Side-chain replacements in a nanobody against Aquifex aeolicus ThiD

Our starting design is a nanobody of 118 residues, modelled against a loop-rich surface of ThiD, the hydroxymethylpyrimidine/phosphomethylpyrimidine kinase of Aquifex aeolicus. Every structure and binding outcome here is predicted, and none is measured.

The target sequence is: MIALSIAGFDNSGGAGTLADIRTFKHFGIYGVAVITALAVQNTQKVYEVFPIPPDVVKEELKAIFEDFPIKGVKIGMLANKEIAEVVYETLKSKKTNFIVLDPVFRSKSGRELLSEEGVEFLKSEFIKIVDLITPNVPEAEILCGEEIKSLEDVKNCAQKIYSLGAKSVLIKGGHLKGNYAIDILYDGKSFYEFKAPKIAGKTPRGTGCVYSSAILANYLRHKDLIKAIKTAKDFITEAIKNSKKLGKGYEIMDF

The starting nanobody is: EVQLVESGGRLVRTGGSLRLSCAASGSRFSDYAMGWFRQAPGKEREVVALGWRSGGETYHADFVKGRFTISRDNAKNTVYLQMNSLKPEDTAVYYCAADYEGIFFDYWGQGTQVTVSS

Predicted structure:
Amino acid sequence: MIALSIAGFDNSGGAGTLADIRTFKHFGIYGVAVITALAVQNTQKVYEVFPIPPDVVKEELKAIFEDFPIKGVKIGMLANKEIAEVVYETLKSKKTNFIVLDPVFRSKSGRELLSEEGVEFLKSEFIKIVDLITPNVPEAEILCGEEIKSLEDVKNCAQKIYSLGAKSVLIKGGHLKGNYAIDILYDGKSFYEFKAPKIAGKTPRGTGCVYSSAILANYLRHKDLIKAIKTAKDFITEAIKNSKKLGKGYEIMDF
Amino acid sequence: EVQLVESGGRLVRTGGSLRLSCAASGSRFSDYAMGWFRQAPGKEREVVALGWRSGGETYHADFVKGRFTISRDNAKNTVYLQMNSLKPEDTAVYYCAADYEGIFFDYWGQGTQVTVSS
Repeated sequence: MIALSIAGFDNSGGAGTLADIRTFKHFGIYGVAVITALAVQNTQKVYEVFPIPPDVVKEELKAIFEDFPIKGVKIGMLANKEIAEVVYETLKSKKTNFIVLDPVFRSKSGRELLSEEGVEFLKSEFIKIVDLITPNVPEAEILCGEEIKSLEDVKNCAQKIYSLGAKSVLIKGGHLKGNYAIDILYDGKSFYEFKAPKIAGKTPRGTGCVYSSAILANYLRHKDLIKAIKTAKDFITEAIKNSKKLGKGYEIMDF
Repeated sequence: EVQLVESGGRLVRTGGSLRLSCAASGSRFSDYAMGWFRQAPGKEREVVALGWRSGGETYHADFVKGRFTISRDNAKNTVYLQMNSLKPEDTAVYYCAADYEGIFFDYWGQGTQVTVSS
């Protein structure tokens, strides 16, 4: 079983392709990567992000797909519209892949990780080839164009994102329920809740990348999206609890 | 990135009231769900109240329900905890926290001490 990560390269190892490949390996999935950008960073700061030339991204994709029987694809940071277009055009012709999109629009510090034009392309075209999109609440608000203030708003936003073309929508942290982090899945027919305790006192980077990659890995293992999300949610919760301060800044999930 | 600074913690008598404030600096305060946590000596940090990013739904722990109220003012980049009918068991360091990812709290303040005397 082989999965492809299409994401940025975080040279600290906390997020991006390195985190994706580590997650795939943890679940017994052989991971391959296509790098969309080089991020010069450590656990304290992102110094600079260098997008990979779109033609190089295209060559990376061609080399991987001509050699490997890719069963699933996890997509993270796309950097710009041109890279998003190359990825979309390649994957559009690969209709048999299960595609998970983690719609990374901005970093936690507010750095733009996909241009406005890239976001519009994602919403109008790219989303139509996506089997599961995994936004947090701010990302979901961007996708559906509406503010989320209640569970009803989460459900309405998930349905609107579904109507843009994604085959399923998982909104992370979309509902307040005590001490629990509640994610809401809409699969086109029904809504499902996934909960785990919110963790206090830990602030690791890369949780979105690890969570979405774990969902893909477990979907490939089980062929059951509900079971895959449940397993991945339990995994990310434990990985956060066990994260370590390996550098001077944010913790890293060491698994 | 957001930085959080709590204020307003002090000594109050049983039955008294207190309002805590948490000033957020940095961009994008309206993108964060906010929470208040507390930690008594020798105990684990526990959630007191949670609020959605722009207002809306809130959560209050059962042990403070009816007594404490979380609120926020996005124009002032501030979240509040109104504490009424204080009891000695409410004595703790109170922490403000911010949640962007929906999985865990990304940022924490340094805390403010609340002491409730009999």

Numbering runs sequentially along each chain, without an antibody scheme. The nanobody's CDR2 lies against target residues I148 to S150 and G174 to G178. CDR3 reaches the target's T207, Y211 and I240, and its D99 and D106 form salt bridges with target K198 and K108, respectively. CDR1 meets the target loop from R106 to G110. Each design is made from the best one so far, which we call the baseline.

We begin with W52E in CDR2, where the tryptophan rests against target V137, I148, K149 and G174 to L176. With this replacement, the prediction is that binding would be compromised. The model cannot place the variant reliably, so we have no new contacts to read. Presumably a smaller, charged side chain is a poor substitute for a broad ring on this partly nonpolar patch. The baseline stands.

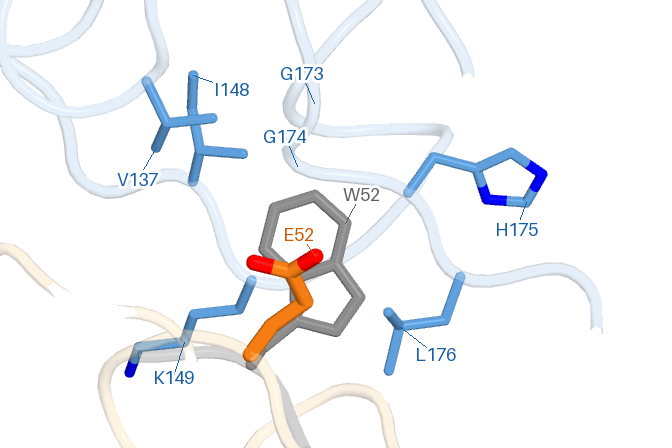
W52E, with the old side chain gray, the new one orange, and target residues including I148, K149 and L176 blue. Throughout, dashed lines are the polar contacts of just the one model drawn; the text goes by what most predictions agree on, which may be fewer bonds.

W52Y replaces that same tryptophan, between target I148 and L176, with tyrosine. Set against the baseline, this variant is predicted to be the stronger binder. The tyrosine touches target I148, K149, S150 and L176 and hydrogen-bonds to the backbone of G174. The likely advantage is that it keeps aromatic packing while adding a polar anchor. W52Y enters the baseline.

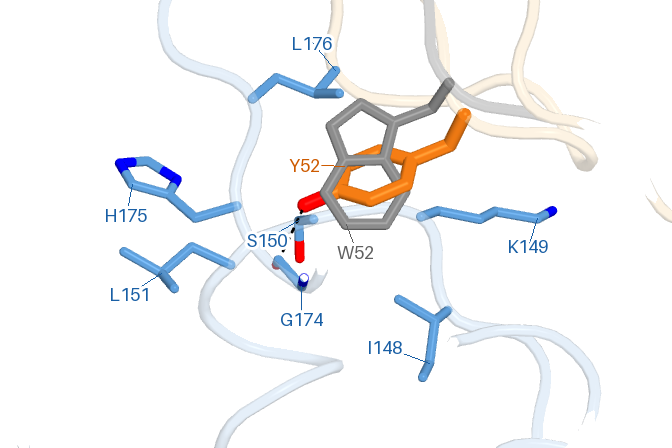
W52Y among target residues I148 to L151 and G174 to L176.

E101M changes a CDR3 glutamate that only grazes target K108, N136, K172, T207 and G208. The computed call is far worse, and we keep the glutamate. No dependable bound arrangement emerges. Such light contacts do not explain so large a loss, though an acidic group may suit a site flanked by lysines.

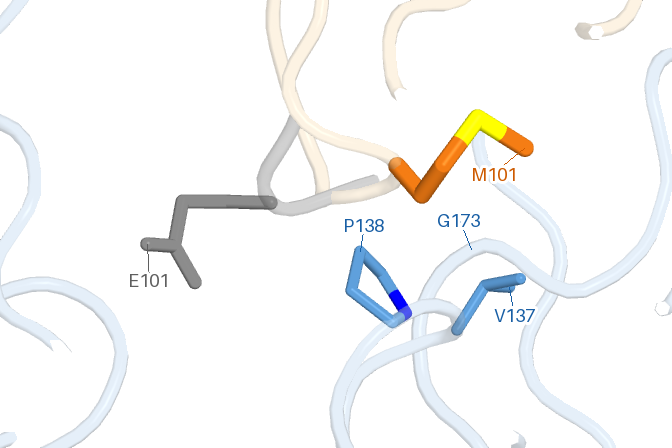
E101M near target V137, P138 and G173, with the old binder superimposed on the new pose.

Next door is Y100K. The tyrosine leans on target N136 and P138, and its backbone hydrogen-bonds to N136. After the replacement, the nanobody is expected to hold on about as tightly as the baseline does. Lysine still touches target P138, which suggests the ring is dispensable here. The replacement is not carried forward.

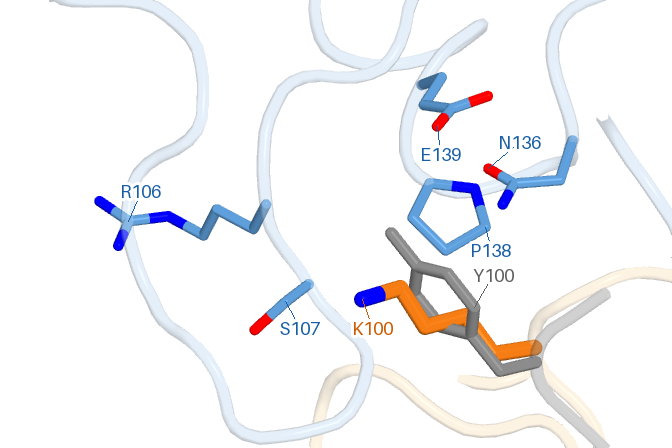
Y100K beside target N136, P138 and E139.

Let's talk about G56N, at a CDR2 glycine that just brushes target K149. It hurts predicted binding badly, so the glycine stays. The model finds no convincing placement for this design. Glycine may permit a backbone turn or a close approach that asparagine disturbs, but the contacts alone cannot tell us.

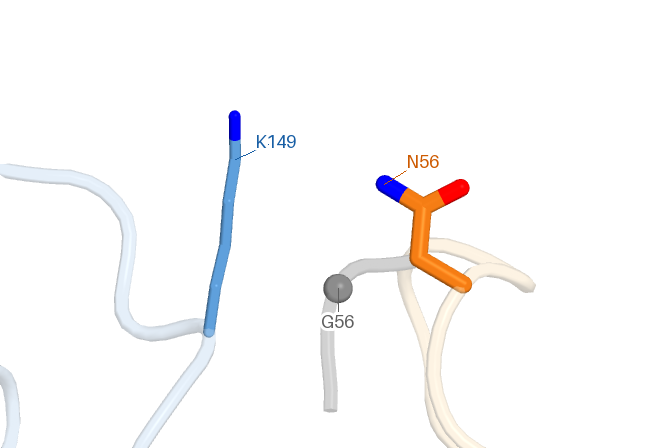
G56N next to target K149.

G51V changes another CDR2 glycine, this one in faint contact with target L176. With valine here, binding is predicted to be severely compromised, and the baseline is unchanged. The modelled complex is too uncertain to inspect, and the glycine's slight contact offers no explanation.

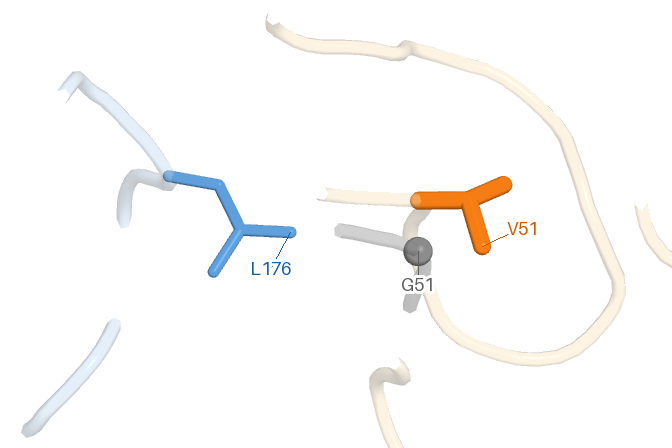
G51V next to target L176.

D106Q removes the charge from the CDR3 aspartate that forms a salt bridge with target K108. Compared with the baseline, this variant is modelled as the weaker binder. Glutamine instead touches target T203 and hydrogen-bonds to Y250, while the nanobody's Y32 loses its hydrogen bond to the target's K108 backbone. The new contacts apparently do not repay the loss of the charge pair, and we keep the aspartate.

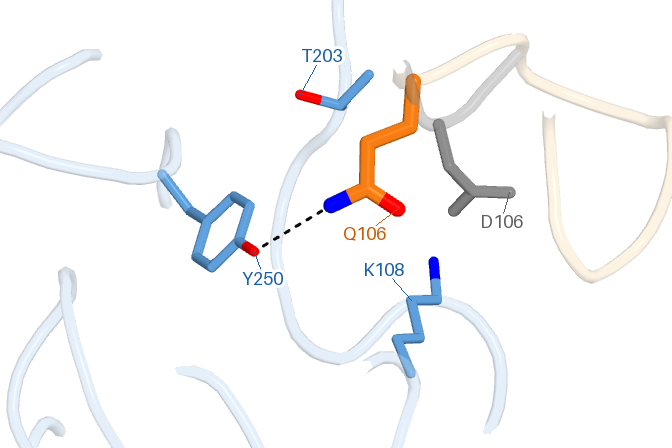
D106Q with target K108, T203 and Y250.

G51I returns us to the glycine at the edge of target L176. The computed call is better, and G51I joins W52Y in the baseline. Isoleucine itself hardly reaches L176. Elsewhere, the nanobody's R28 gains a hydrogen bond to the backbone of target S107, and its S54 loses touch with target E147. An indirect effect on loop shape is possible, but the contacts do not explain why isoleucine and the very similar valine fare so differently.

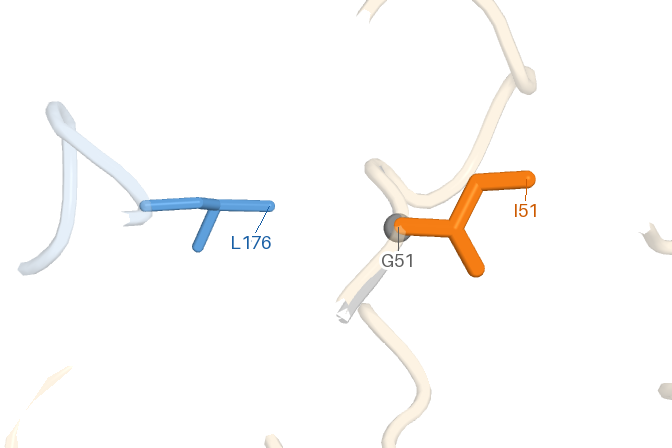
G51I next to target L176.

Y59M/E101D changes a CDR2 tyrosine lying on target K177 and G178, together with the glutamate now resting against target K108. After both replacements, the nanobody is expected to hold on slightly more loosely than the baseline does. Methionine touches target L176 to G178, while aspartate makes a salt bridge with target K108 and a hydrogen bond to N136. However, the nanobody's R28 and E57 lose hydrogen bonds to the target backbone, which may offset those gains. We cannot assign the loss to either replacement, and neither is kept.

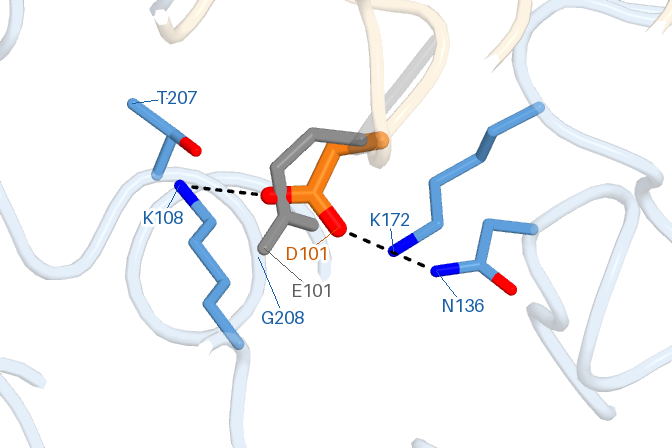
E101D with target K108, N136 and K172.

Now consider L50Y/I103Y. The CDR2 leucine touches target L176, and the CDR3 isoleucine touches target T207 and I236. The pair leaves predicted binding essentially unchanged. The new Y50 spreads over target L176 to G178 and K198, hydrogen-bonding to the G178 backbone, while Y103 adds target K172, Y211 and I240. Meanwhile the nanobody's D99 loses its salt bridge with target K198, perhaps cancelling the extra packing. The baseline stays as it is.

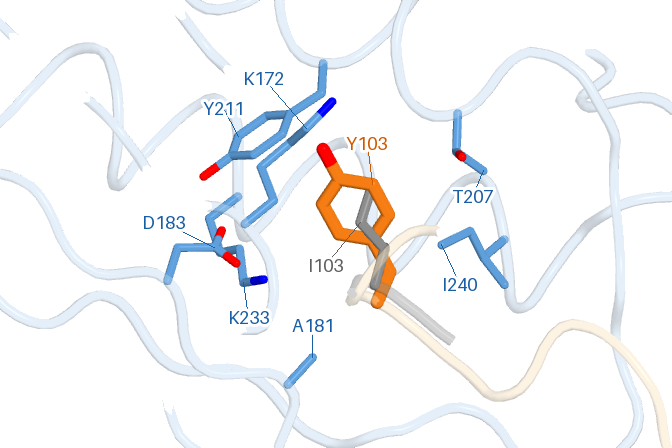
I103Y among target K172, T207, Y211 and I240.

E101G strips away the glutamate side chain that lies against target K108. With glycine here, the model expects binding to be greatly compromised. The nanobody shifts on the target, and the glycine ends up skimming target G173, A181 and K198. Since methionine also fares badly, whereas the design containing aspartate slips only slightly, an acid here may help set the binding orientation. We retain the glutamate.

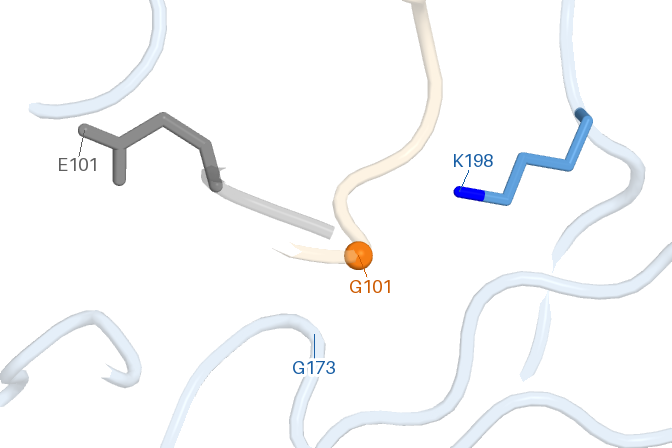
E101G near target G173 and K198, with the old binder superimposed on the new pose.

R28H/I103Y again replaces the isoleucine on target T207 and I236, along with a CDR1 arginine. That arginine touches target G110 and the similarly charged R106, and hydrogen-bonds to the S107 backbone. Against the baseline, this variant is predicted to be neither stronger nor weaker. Histidine contacts target S109 and bonds to its backbone, and tyrosine meets target T207, Y211 and I240. Any relief of charge repulsion may be balanced by losses elsewhere, including the bond from the nanobody's Y100 backbone to target N136. Neither replacement is adopted.

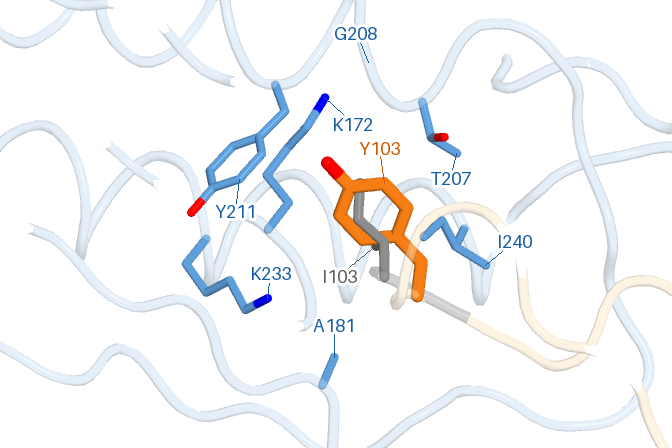
I103Y with target T207, G208, Y211 and I240.

Y59W/I103F changes the tyrosine on target K177 and G178 and the isoleucine on target T207 and I236. The computed call is better, and both enter the baseline. Tryptophan keeps the tyrosine's partners, while phenylalanine keeps the isoleucine's and adds target K172, Y211 and I240. A ring without a hydroxyl plausibly suits this largely nonpolar pocket, and tryptophan may cover its loop more fully. Neither is tested alone, so the credit belongs to the pair.

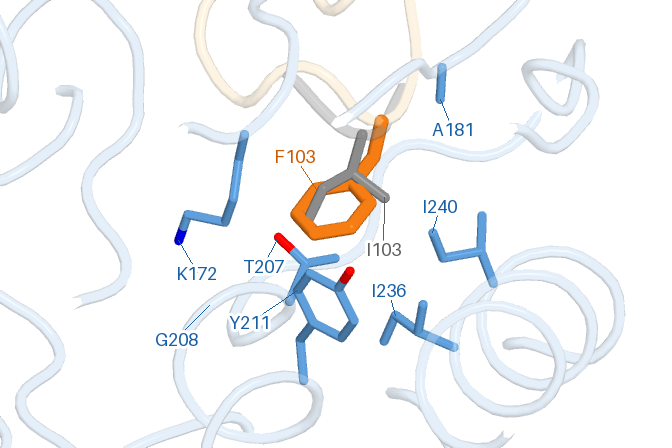
I103F among target K172, T207, Y211, I236 and I240.

F104L alters the neighbouring CDR3 phenylalanine, which sits against target T203, P204, T207 and I240. After this replacement, the modelled nanobody probably holds on more loosely than the baseline does, though the call is uncertain. Leucine retains target T203 and I240 but no longer reaches P204 or T207, so the broader ring seems to fill the site better. The phenylalanine stays.

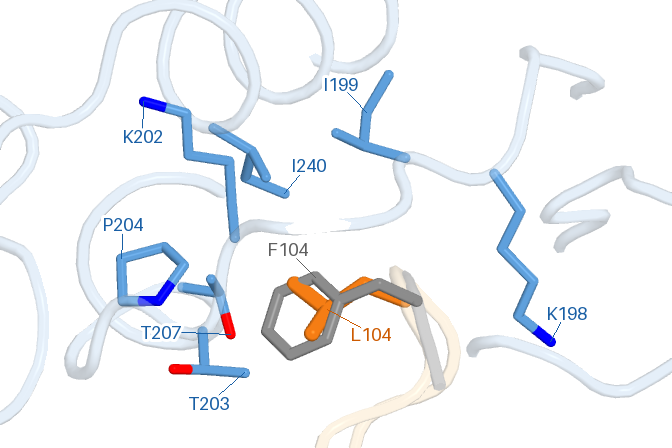
F104L with target T203, P204, T207 and I240.

The best design overall is therefore G51I/W52Y/Y59W/I103F, which is predicted to bind far better than the start, with a confidently modelled interface.

Its sequence is: EVQLVESGGRLVRTGGSLRLSCAASGSRFSDYAMGWFRQAPGKEREVVALIYRSGGETWHADFVKGRFTISRDNAKNTVYLQMNSLKPEDTAVYYCAADYEGFFFDYWGQGTQVTVSS

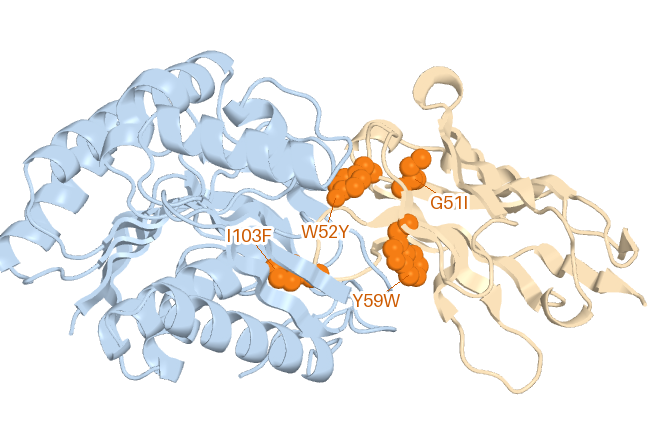
The final complex, with the target pale blue, the nanobody pale orange, and side chains that differ from the start as orange spheres.

So what does this target want from a binder? In CDR2, the predictions favor tyrosine at 52, packing between target I148 and L176 and bonding to the nearby backbone. They also favor glycine at 56 and isoleucine at 51, although direct contacts explain neither preference. Tryptophan at 59, over target K177 and G178, is favored together with phenylalanine at 103, against target Y211, I236 and I240.

Elsewhere in CDR3, the predictions favor an acidic side chain at 101, aspartate at 106 to pair with target K108, and probably phenylalanine at 104, while position 100 tolerates lysine. They argue against glutamate at 52, valine at 51, asparagine at 56, methionine or glycine at 101, and glutamine at 106. Extra contacts do not always improve predicted binding, and the largest losses come at positions that touch the target only lightly, so those deserve as much care as the obvious anchors.